Mutating a minibinder against a Ruminococcus DUF2019 protein

The starting design is a 70-residue, three-helix minibinder that lays its first helix and the following loop against a DUF2019 domain-containing protein from Ruminococcus sp. All structures and binding outcomes here are computer predictions, not measurements.

Target: MELIIIKYIDYAIELEEINKDGLSHGNNLRRNNSLADKLRKIAKNIESKTPKCKNAFAELLRHDNSNVRMWCAHHILEVMNYDDETRKNALLIIKDASFVSYGEKLWLKNWINNNPQDALLI

Starting binder: MEKLIEALEKVFLKDVQTYFIGPLTEKNMDSYVDELVDEFAEDGFSPKEVEKLKRELKKRVRKIMKEADQ

Modelled complex:
């Protein structure tokens, strides 16, 4: 597994730990924002890499950690270019989360409004 | 009104990171408050009540953000 993908996983797991109780007193908001920026930059860097690296990144949609799956799903849709099958898998992860998360419900609503063709995939 | 504000604050505190795949800034948080209130405050509220609910929740969120880095 490439080092850049290992970093992505580690940052997503740290984000989960920082935010495990939601936004609260004593959260490390600066670290949260730095990690979010790092994940987005890694995803953009992977978009310009080899098909092998992009395929390895998309395997994170099946990672054991749910936060890794979620961040990967969002970045595949927001800042990368994958085929419809991969995009469908990412959208389904977000749709499943939207049943228990208002954040994901609102994200998905806004995404479909701006990308109505994706409604056909889910 | 006060029970709804408390419920929306709990939703905001729990779910804000899953809405924003990016930095949590006052501008982004204000935008999320607007969307959250609009989603919850359907036919039960006048436009003035909606604006009060948004204003009060934004005030609570800004206080939490100041305290989150302390």
């Amino acid at each position: 597994m490439e080092l850049i993908i290992i970093k992505y996983i580690d940052y997503a797991i740290e984000l989960e730990e920082i935010n495990k109780d939601g936004l609260s007193h004593g959260n490390n908001l600066r670290r949260n924002n730095s990690l979010a920026d790092k994940l987005r930059k890694i995803a953009k860097n992977i978009e310009s890499k080899t098909p092998k690296c992009k395929n390895a990144f998309a395997e994170l949609l099946r990672h054991d950690n749910s936060n890794v799956r979620m961040w990967c799903a969002h970045h595949i849709l927001e800042v990368m270019n994958y085929d419809d099958e991969t995009r469908k898998n990412a959208l389904l992860i977000i749709k499943d989360a939207s049943f228990v998360s208002y954040g994901e419900k609102l994200w998905l609503k806004n995404w479909i409004n701006n990308n109505p063709q994706d409604a056909l995939l889910i | 009104m006060e029970k709804l504000i408390e419920a929306l604050e709990k939703v905001f505190l729990k779910d804000v990171q899953t809405y924003f795949i990016g930095p949590l800034t006052e501008k982004n948080m204000d935008s999320y408050v607007d969307e959250l209130v609009d989603e919850f405050a359907e036919d039960g509220f006048s436009p003035k009540e909606v604006e009060k609910l948004k204003r009060e929740l934004k005030k609570r969120v800004r206080k939490i953000m100041k305290e989150a880095d302390q």

On the binder's first helix, Leu13 meets target Leu23, while Thr18 and Tyr19 sit near target Ser101 and Leu106. In the loop, Ile21 rests on target Trp71 and His74, and Leu24 on target Leu29. The second helix brings Glu35 and Glu39 to target Asn110 and Lys109, and the third touches target Leu23.

Each variant is built on the baseline, the best design so far. Mutated residues always belong to the binder, and their contact partners to the target.

1. Q: Tyr19 touches Gly103 and Leu106 and hydrogen-bonds to Asn110, while Ile21 rests on Trp71 and His74. Does mutating both to Phe do anything to binding? A: Yes, it strengthens predicted binding, and this becomes the baseline. Phe19 trades the Asn110 bond for contact with Trp107, and Phe21 adds Met70 and Glu104. Broader aromatic packing probably helps, though neither mutation can take sole credit.

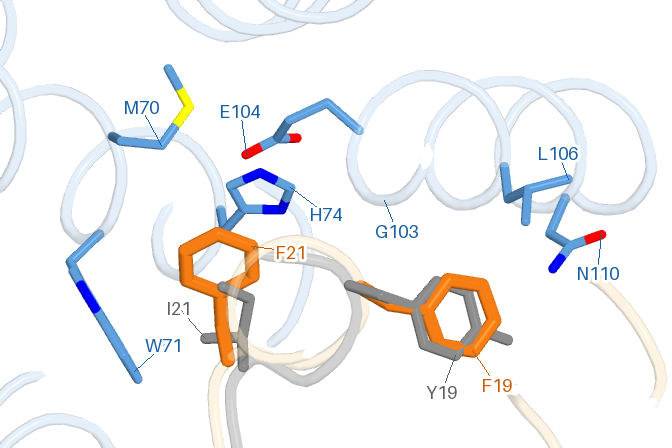
Ile21 to Phe and Tyr19 to Phe near target Trp71 and Leu106, with old side chains gray, new ones orange and target residues blue. In every panel, a dashed line is a polar contact in that particular model; some don't hold up in repeat predictions, and the text doesn't count them.

2. Q: Gln17 touches Trp71, and Phe21 nestles among Met70, Trp71, His74 and Glu104. Would Gln17 to Ser with Phe21 to Thr outcompete the baseline? A: No, it is predicted to lose badly. Ser17 only grazes Asn19, Thr21 loses Glu104 and a backbone hydrogen bond to Arg40, and the binder shifts. The smaller side chains may be too short to anchor it.

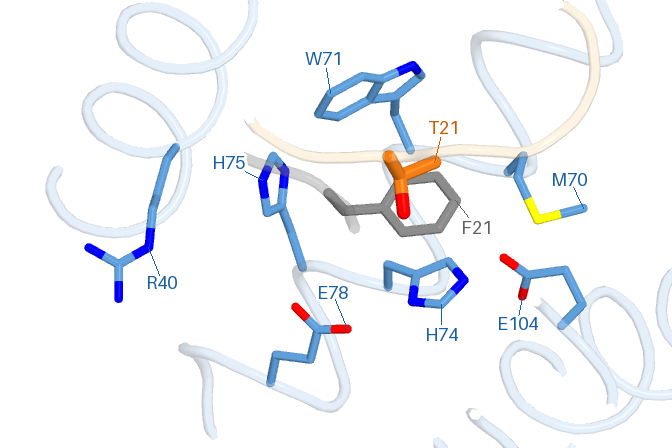
Phe21 to Thr beside target Met70, Trp71 and His74.

3. Q: Leu13 holds Leu23 through packing and a backbone hydrogen bond, and Phe21 fills the Trp71 pocket. What should Leu13 to Ile with Phe21 to Lys do? A: It is expected to diminish binding. Ile13 keeps its hold, while Lys21 forms a salt bridge with Glu104 but loses Met70 and Arg40. A charge pair may be poor compensation for the ring.

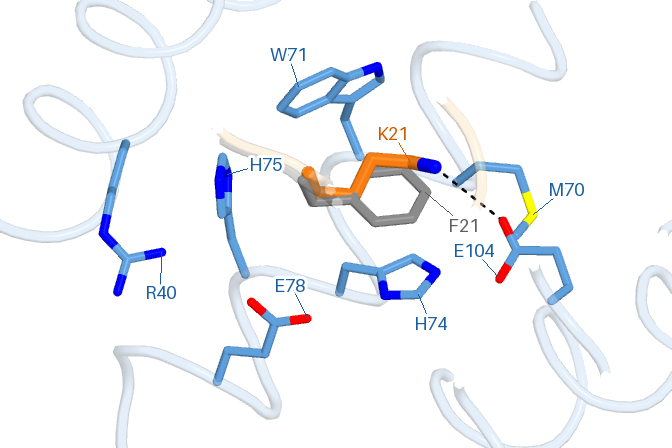
Phe21 to Lys beside target Trp71, His74 and Glu104.

4. Q: Phe21 lies against Glu104 in that pocket, and Glu35 hydrogen-bonds to Asn110. Does Phe21 to Tyr with Glu35 to Trp affect binding? A: Yes, the model says it weakens it. Tyr21 keeps the packing and adds a hydrogen bond to Glu104, but Trp35 merely brushes Leu106 and Asn110. Losing the Asn110 bond or burying a hydroxyl could be the cost.

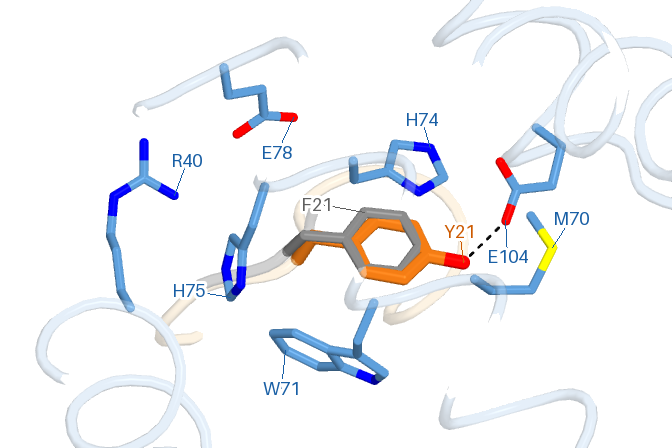
Phe21 to Tyr among target Met70, Trp71 and Glu104.

5. Q: Leu13 sits on Leu23, while Glu39 touches Leu106 and forms salt bridges with Lys105 and Lys109. Would Leu13 to Met with Glu39 to Gln beat the baseline? A: Plausibly not; they are evenly matched in the prediction, so the baseline stays. Met13 preserves the Leu23 contacts, and Gln39 gives up the salt bridges. Those bridges may contribute little, unless gains elsewhere offset their loss.

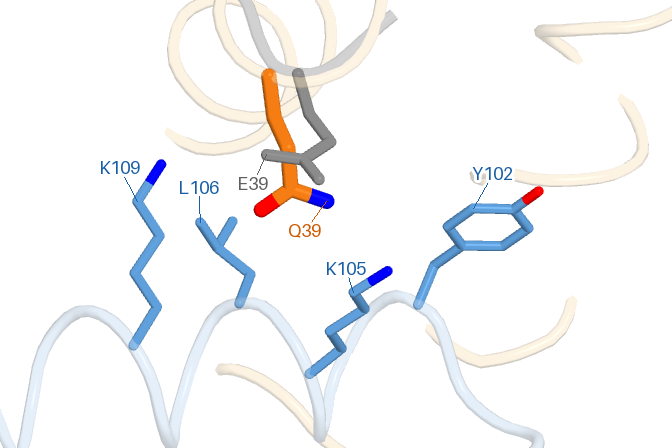
Glu39 to Gln near target Lys105, Leu106 and Lys109.

6. Q: Thr18 hydrogen-bonds to Ser101 and touches Gly103 and Glu104, while Glu39 pairs with Lys105 and Lys109. What is the effect of Thr18 to Ser with Glu39 to Asp? A: It is expected to enhance binding greatly, and both mutations join the baseline. Ser18 keeps the same partners, and Asp39 retains Lys105 and Leu106. Binder Asp15, Gln17 and Phe20 gain contacts with target Ser101, Asn32 and Arg40, respectively. Trimming the side chains while keeping their chemistry may let the binder seat better.

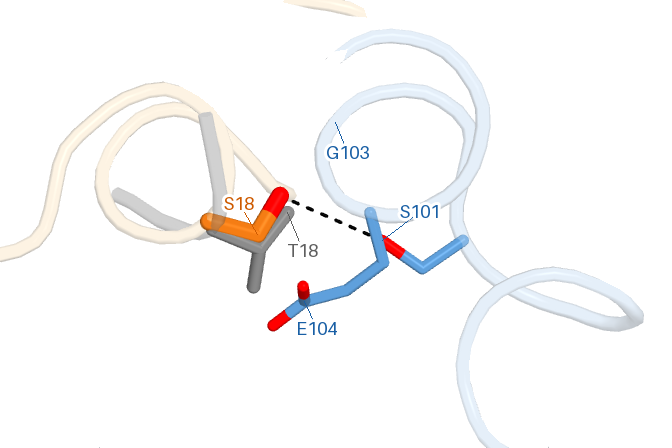
Thr18 to Ser beside target Ser101, Gly103 and Glu104.

7. Q: Gln17 bonds to Asn32 and touches Trp71, while Leu24 rests on Leu29. Does Gln17 to Pro with Leu24 to Ile change binding? A: Yes, predicted binding is much weaker. Ile24 keeps its partners, but Pro17 meets target Asn19 and Gly22 instead, and binder Ser18 loses its Ser101 bond. Proline cannot replace glutamine's hydrogen bonding and may distort the helix.

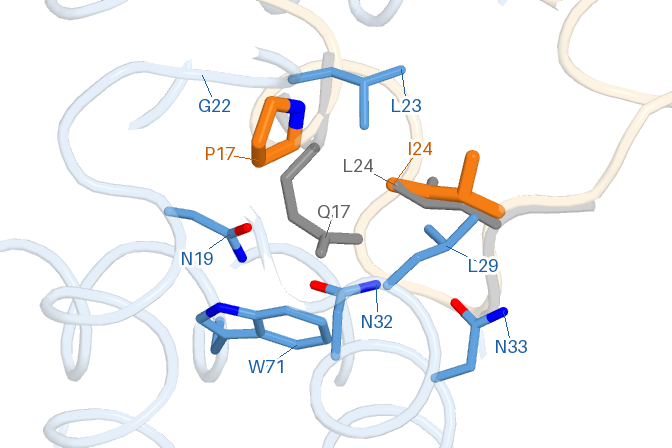
Gln17 to Pro and Leu24 to Ile near target Asn19, Leu29 and Asn32.

8. Q: Leu13 and Leu24 lean on target Leu23 and Leu29. Would Leu13 to Val with Leu24 to Ile outcompete the baseline? A: No, the model puts it far behind. Both keep their partners, yet binder Phe21 loses its backbone bonds to Arg40 and His75. Val and Ile branch next to the backbone, which might disturb how the loop sits.

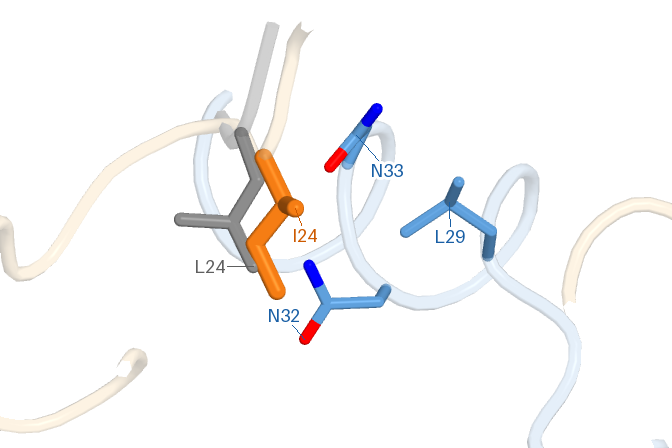
Leu24 to Ile beside target Leu29, Asn32 and Asn33.

9. Q: Leu13 contacts Leu23, while Ala68 on the third helix touches His25 and Asn27 and shares a backbone bond with Leu29. What should we expect from Leu13 to Val with Ala68 to Leu? A: A large drop in predicted binding. Val13 stays on Leu23, but Leu68 swaps its partners for Leu23, and binder Asp15 and Ser18 release Ser101. Leucine may be too bulky for alanine's niche.

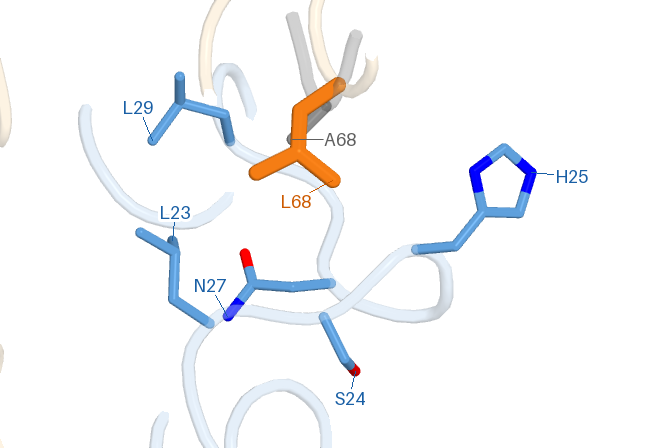
Ala68 to Leu near target Leu23, His25 and Asn27.

10. Q: Leu24 touches Leu29 and bonds to Asn33 through its backbone, whereas Ser31 on the second helix has no lasting partner. Does Leu24 to Ile with Ser31 to Phe matter? A: Yes, it weakens computed binding. Ile24 keeps its contacts and Phe31 finds none, so the mutated sites explain little. Elsewhere, binder Asp15 loses Ser101 and Phe20 loses Arg40.

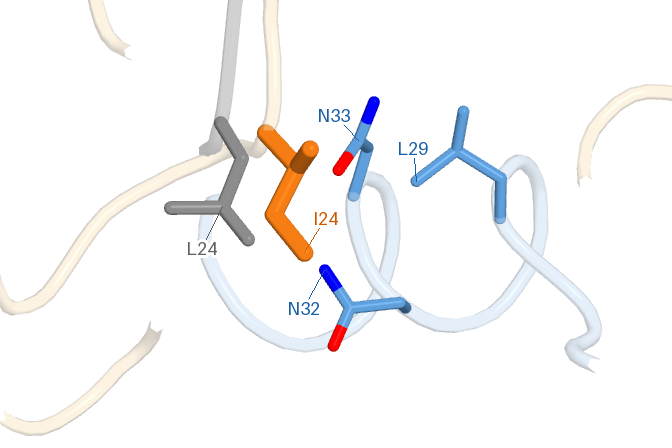
Leu24 to Ile with target Leu29 and Asn33.

11. Q: Leu24 lies on Leu29, and Tyr32 on the second helix now makes no consistent contact. Would Leu24 to Ile with Tyr32 to Phe win against the baseline? A: No, it is predicted to lose heavily. Ile24 adds target Asn32 and Phe32 reaches Leu106, but binder Ser18 loses Ser101. Ile24 recurs in weaker variants, suggesting that this loop prefers leucine's shape, although it is never tested alone.

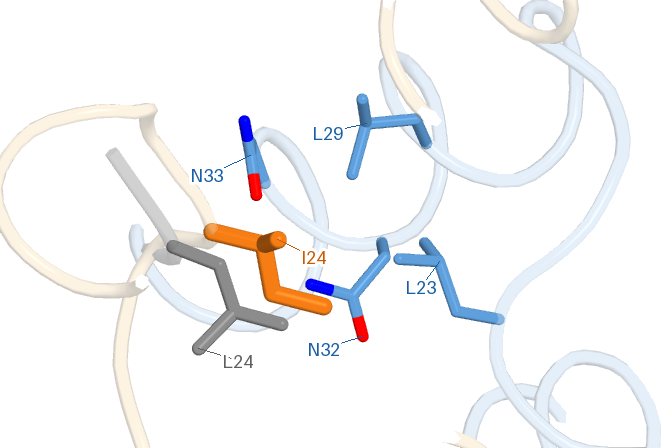
Leu24 to Ile near target Leu23, Leu29 and Asn32.

12. Q: Leu13 grips Leu23, and Glu35 bonds to Asn110. What is the expected effect of Leu13 to Val with Glu35 to Leu? A: Modelled binding falls sharply. Val13 adds contact with target Gly22, but Leu35 only skims Leu106 and Asn110. Its nonpolar side chain cannot make the Asn110 bond, which may account for part of the loss.

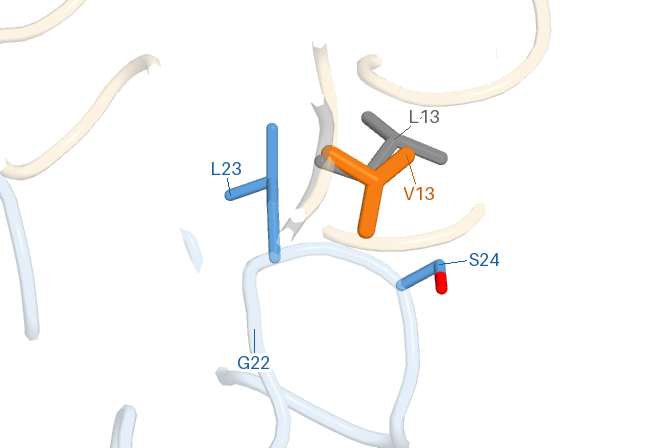
Leu13 to Val beside target Gly22, Leu23 and Ser24.

13. Q: Leu13 meets Leu23, while Ser31 has no regular partner. Does Leu13 to Val with Ser31 to Phe do anything? A: Yes, it greatly weakens predicted binding. Val13 retains Leu23 and Phe31 hardly reaches Asn110, while binder Asp15, Gln17 and Phe20 each lose a contact. Every Val13 variant fares much worse, hinting that a short, branched residue seats this helix poorly.

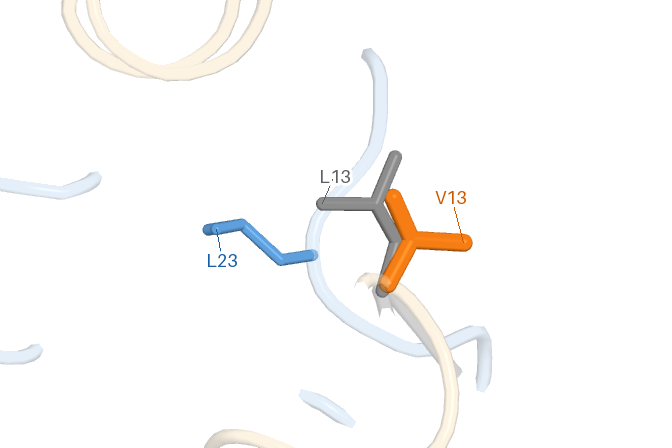
Leu13 to Val against target Leu23.

14. Q: Asp15 bonds to Ser101, and Phe19 covers Gly103 and Leu106. Would Asp15 to Gln with Phe19 to Tyr outcompete the baseline? A: No, it trails far behind in the prediction. Gln15 bonds to the Tyr102 backbone, and Tyr19 has no stable contact. Tyrosine packs here in the starting design, so its hydroxyl alone seems an unlikely explanation; the longer Gln15 may displace the helix.

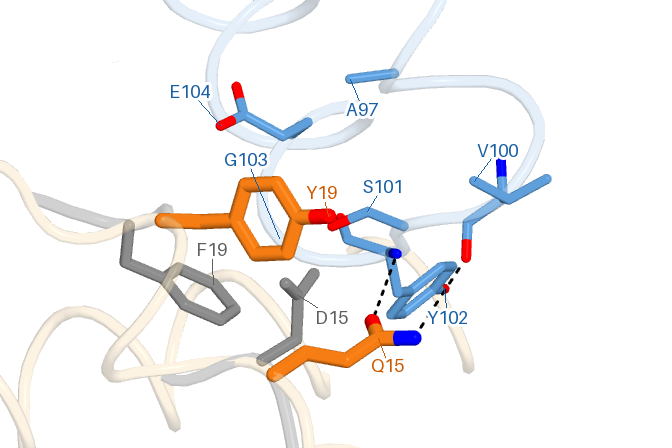
Phe19 to Tyr and Asp15 to Gln near target Ser101, Tyr102 and Gly103, with the old binder overlaid on the new pose.

15. Q: Gln17 engages Asn32 and Trp71, while Asp69 near the binder's end grazes Leu29 and Arg30. What should Gln17 to Pro with Asp69 to Gln do? A: It is expected to diminish binding greatly. Gln69 settles on Leu29, but Pro17 again moves to target Asn19 and Gly22, and the bonds to Ser101 disappear. The repeated pattern points toward proline as a likely cause.

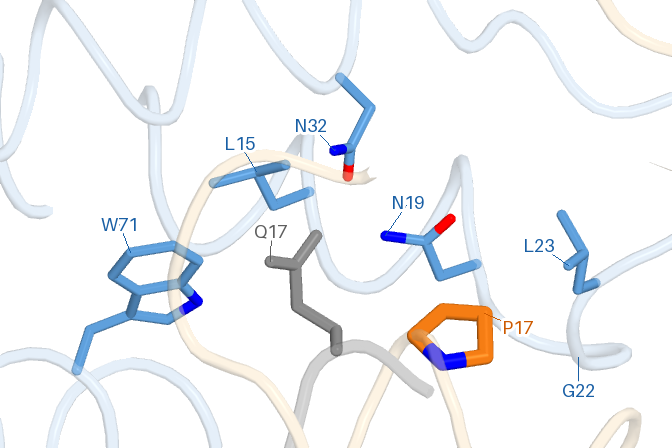
Gln17 to Pro among target Asn19, Gly22, Asn32 and Trp71.

16. Q: Phe21 occupies the Trp71 pocket, and binder Gly22 lightly touches Ala36 and Trp71. Does Phe21 to Asp with Gly22 to Gln alter binding? A: Yes, computed binding is far weaker. Asp21 loses the ring's packing and lands near Glu78, while Gln22 just brushes Arg40. Like charges probably repel, and the loop may also miss glycine's flexibility.

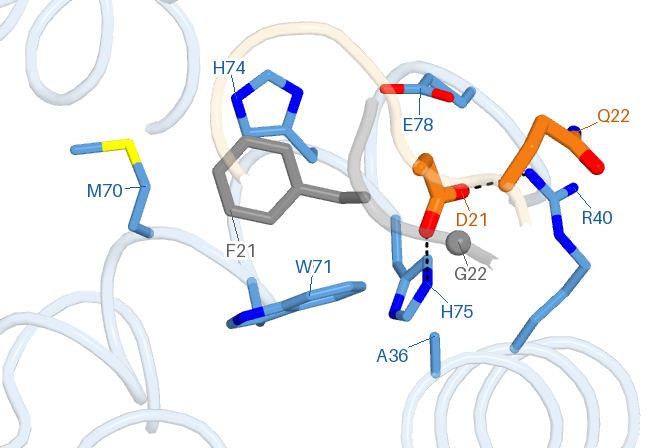
Phe21 to Asp and Gly22 to Gln near target Arg40, Trp71 and Glu78.

17. Q: Phe19 lies over Gly103 and Leu106, and Phe21 against Met70, Trp71, His74 and Glu104. Would Phe19 to Leu with Phe21 to Tyr beat the baseline? A: No, it is predicted to lose by a wide margin. Both keep their partners and Tyr21 again bonds to Glu104, but binder Gln17 and Ser18 lose their hydrogen bonds. Small changes in shape may misalign these neighbours.

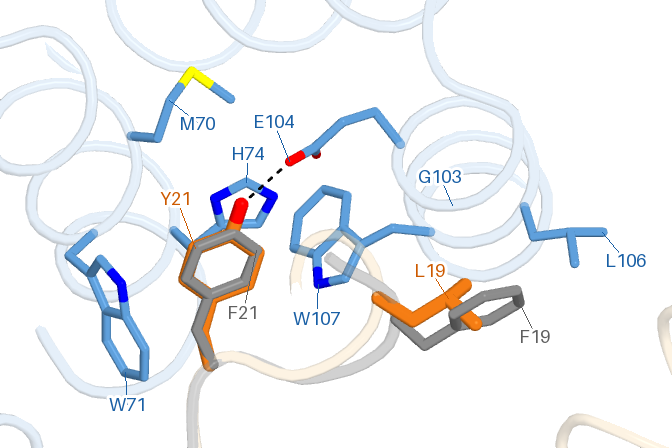
Phe21 to Tyr and Phe19 to Leu near target Trp71, Glu104 and Leu106.

18. Q: Val16 touches Leu23, and Ser18 bonds to Ser101 beside Gly103 and Glu104. What is the expected effect of Val16 to Ile with Ser18 to Asn? A: Much weaker predicted binding. Ile16 loses Leu23, Asn18 exchanges the Ser101 bond for a backbone bond to Glu104, and binder Gln17 leaves Asn32 and Trp71. This stretch of helix may have little room for larger side chains.

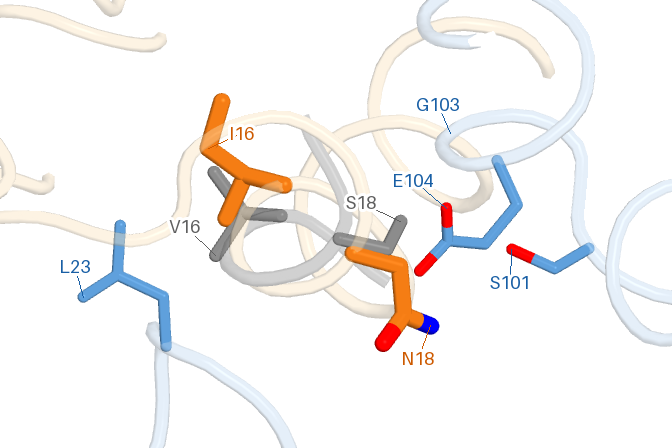
Ser18 to Asn and Val16 to Ile near target Leu23, Ser101 and Glu104.

The best design is variant 6, carrying Thr18 to Ser, Tyr19 to Phe, Ile21 to Phe and Glu39 to Asp. It is predicted to bind far better than the start, and its interface is modelled with confidence.

Final binder: MEKLIEALEKVFLKDVQSFFFGPLTEKNMDSYVDELVDDFAEDGFSPKEVEKLKRELKKRVRKIMKEADQ

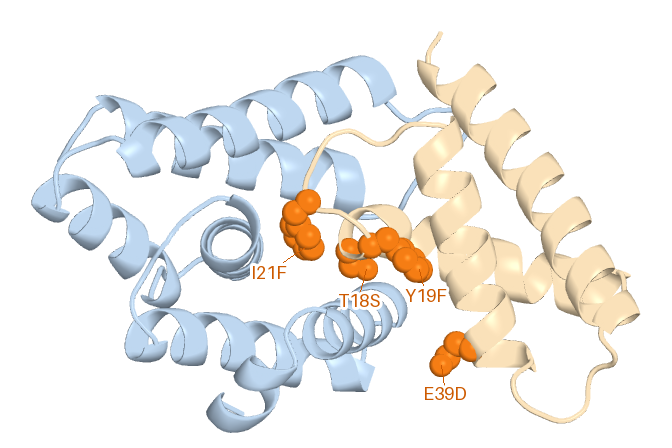
The final complex, with the target pale blue, the binder pale orange and the side chains that differ from the start as orange spheres.

Because mutations come in pairs, preferences at single positions are inferences. The predictions favor an interface carried by the binder's first helix and loop, with Phe21 among target Met70, Trp71 and His74, and Phe19 over target Gly103 and Leu106. Around these rings they favor well-fitted polar residues: Asp15 and a small Ser18 for target Ser101, and Gln17 for target Asn32. Leucines at binder positions 13 and 24 suit target Leu23 and Leu29, with Met apparently tolerated at 13. Glu35, a short Asp39 and a small Ala68 provide support from the binder's other helices.

The predictions disfavor variants with Val or Ile at 13, Ile at 24, Pro at 17, small or charged residues at 21, nonpolar residues at 35, or added bulk at 15, 16, 18 and 68. Even Tyr at 21 appears only in weaker variants. Overall, they favor preserving the fit of the whole helix and loop over adding one attractive hydrogen bond or salt bridge.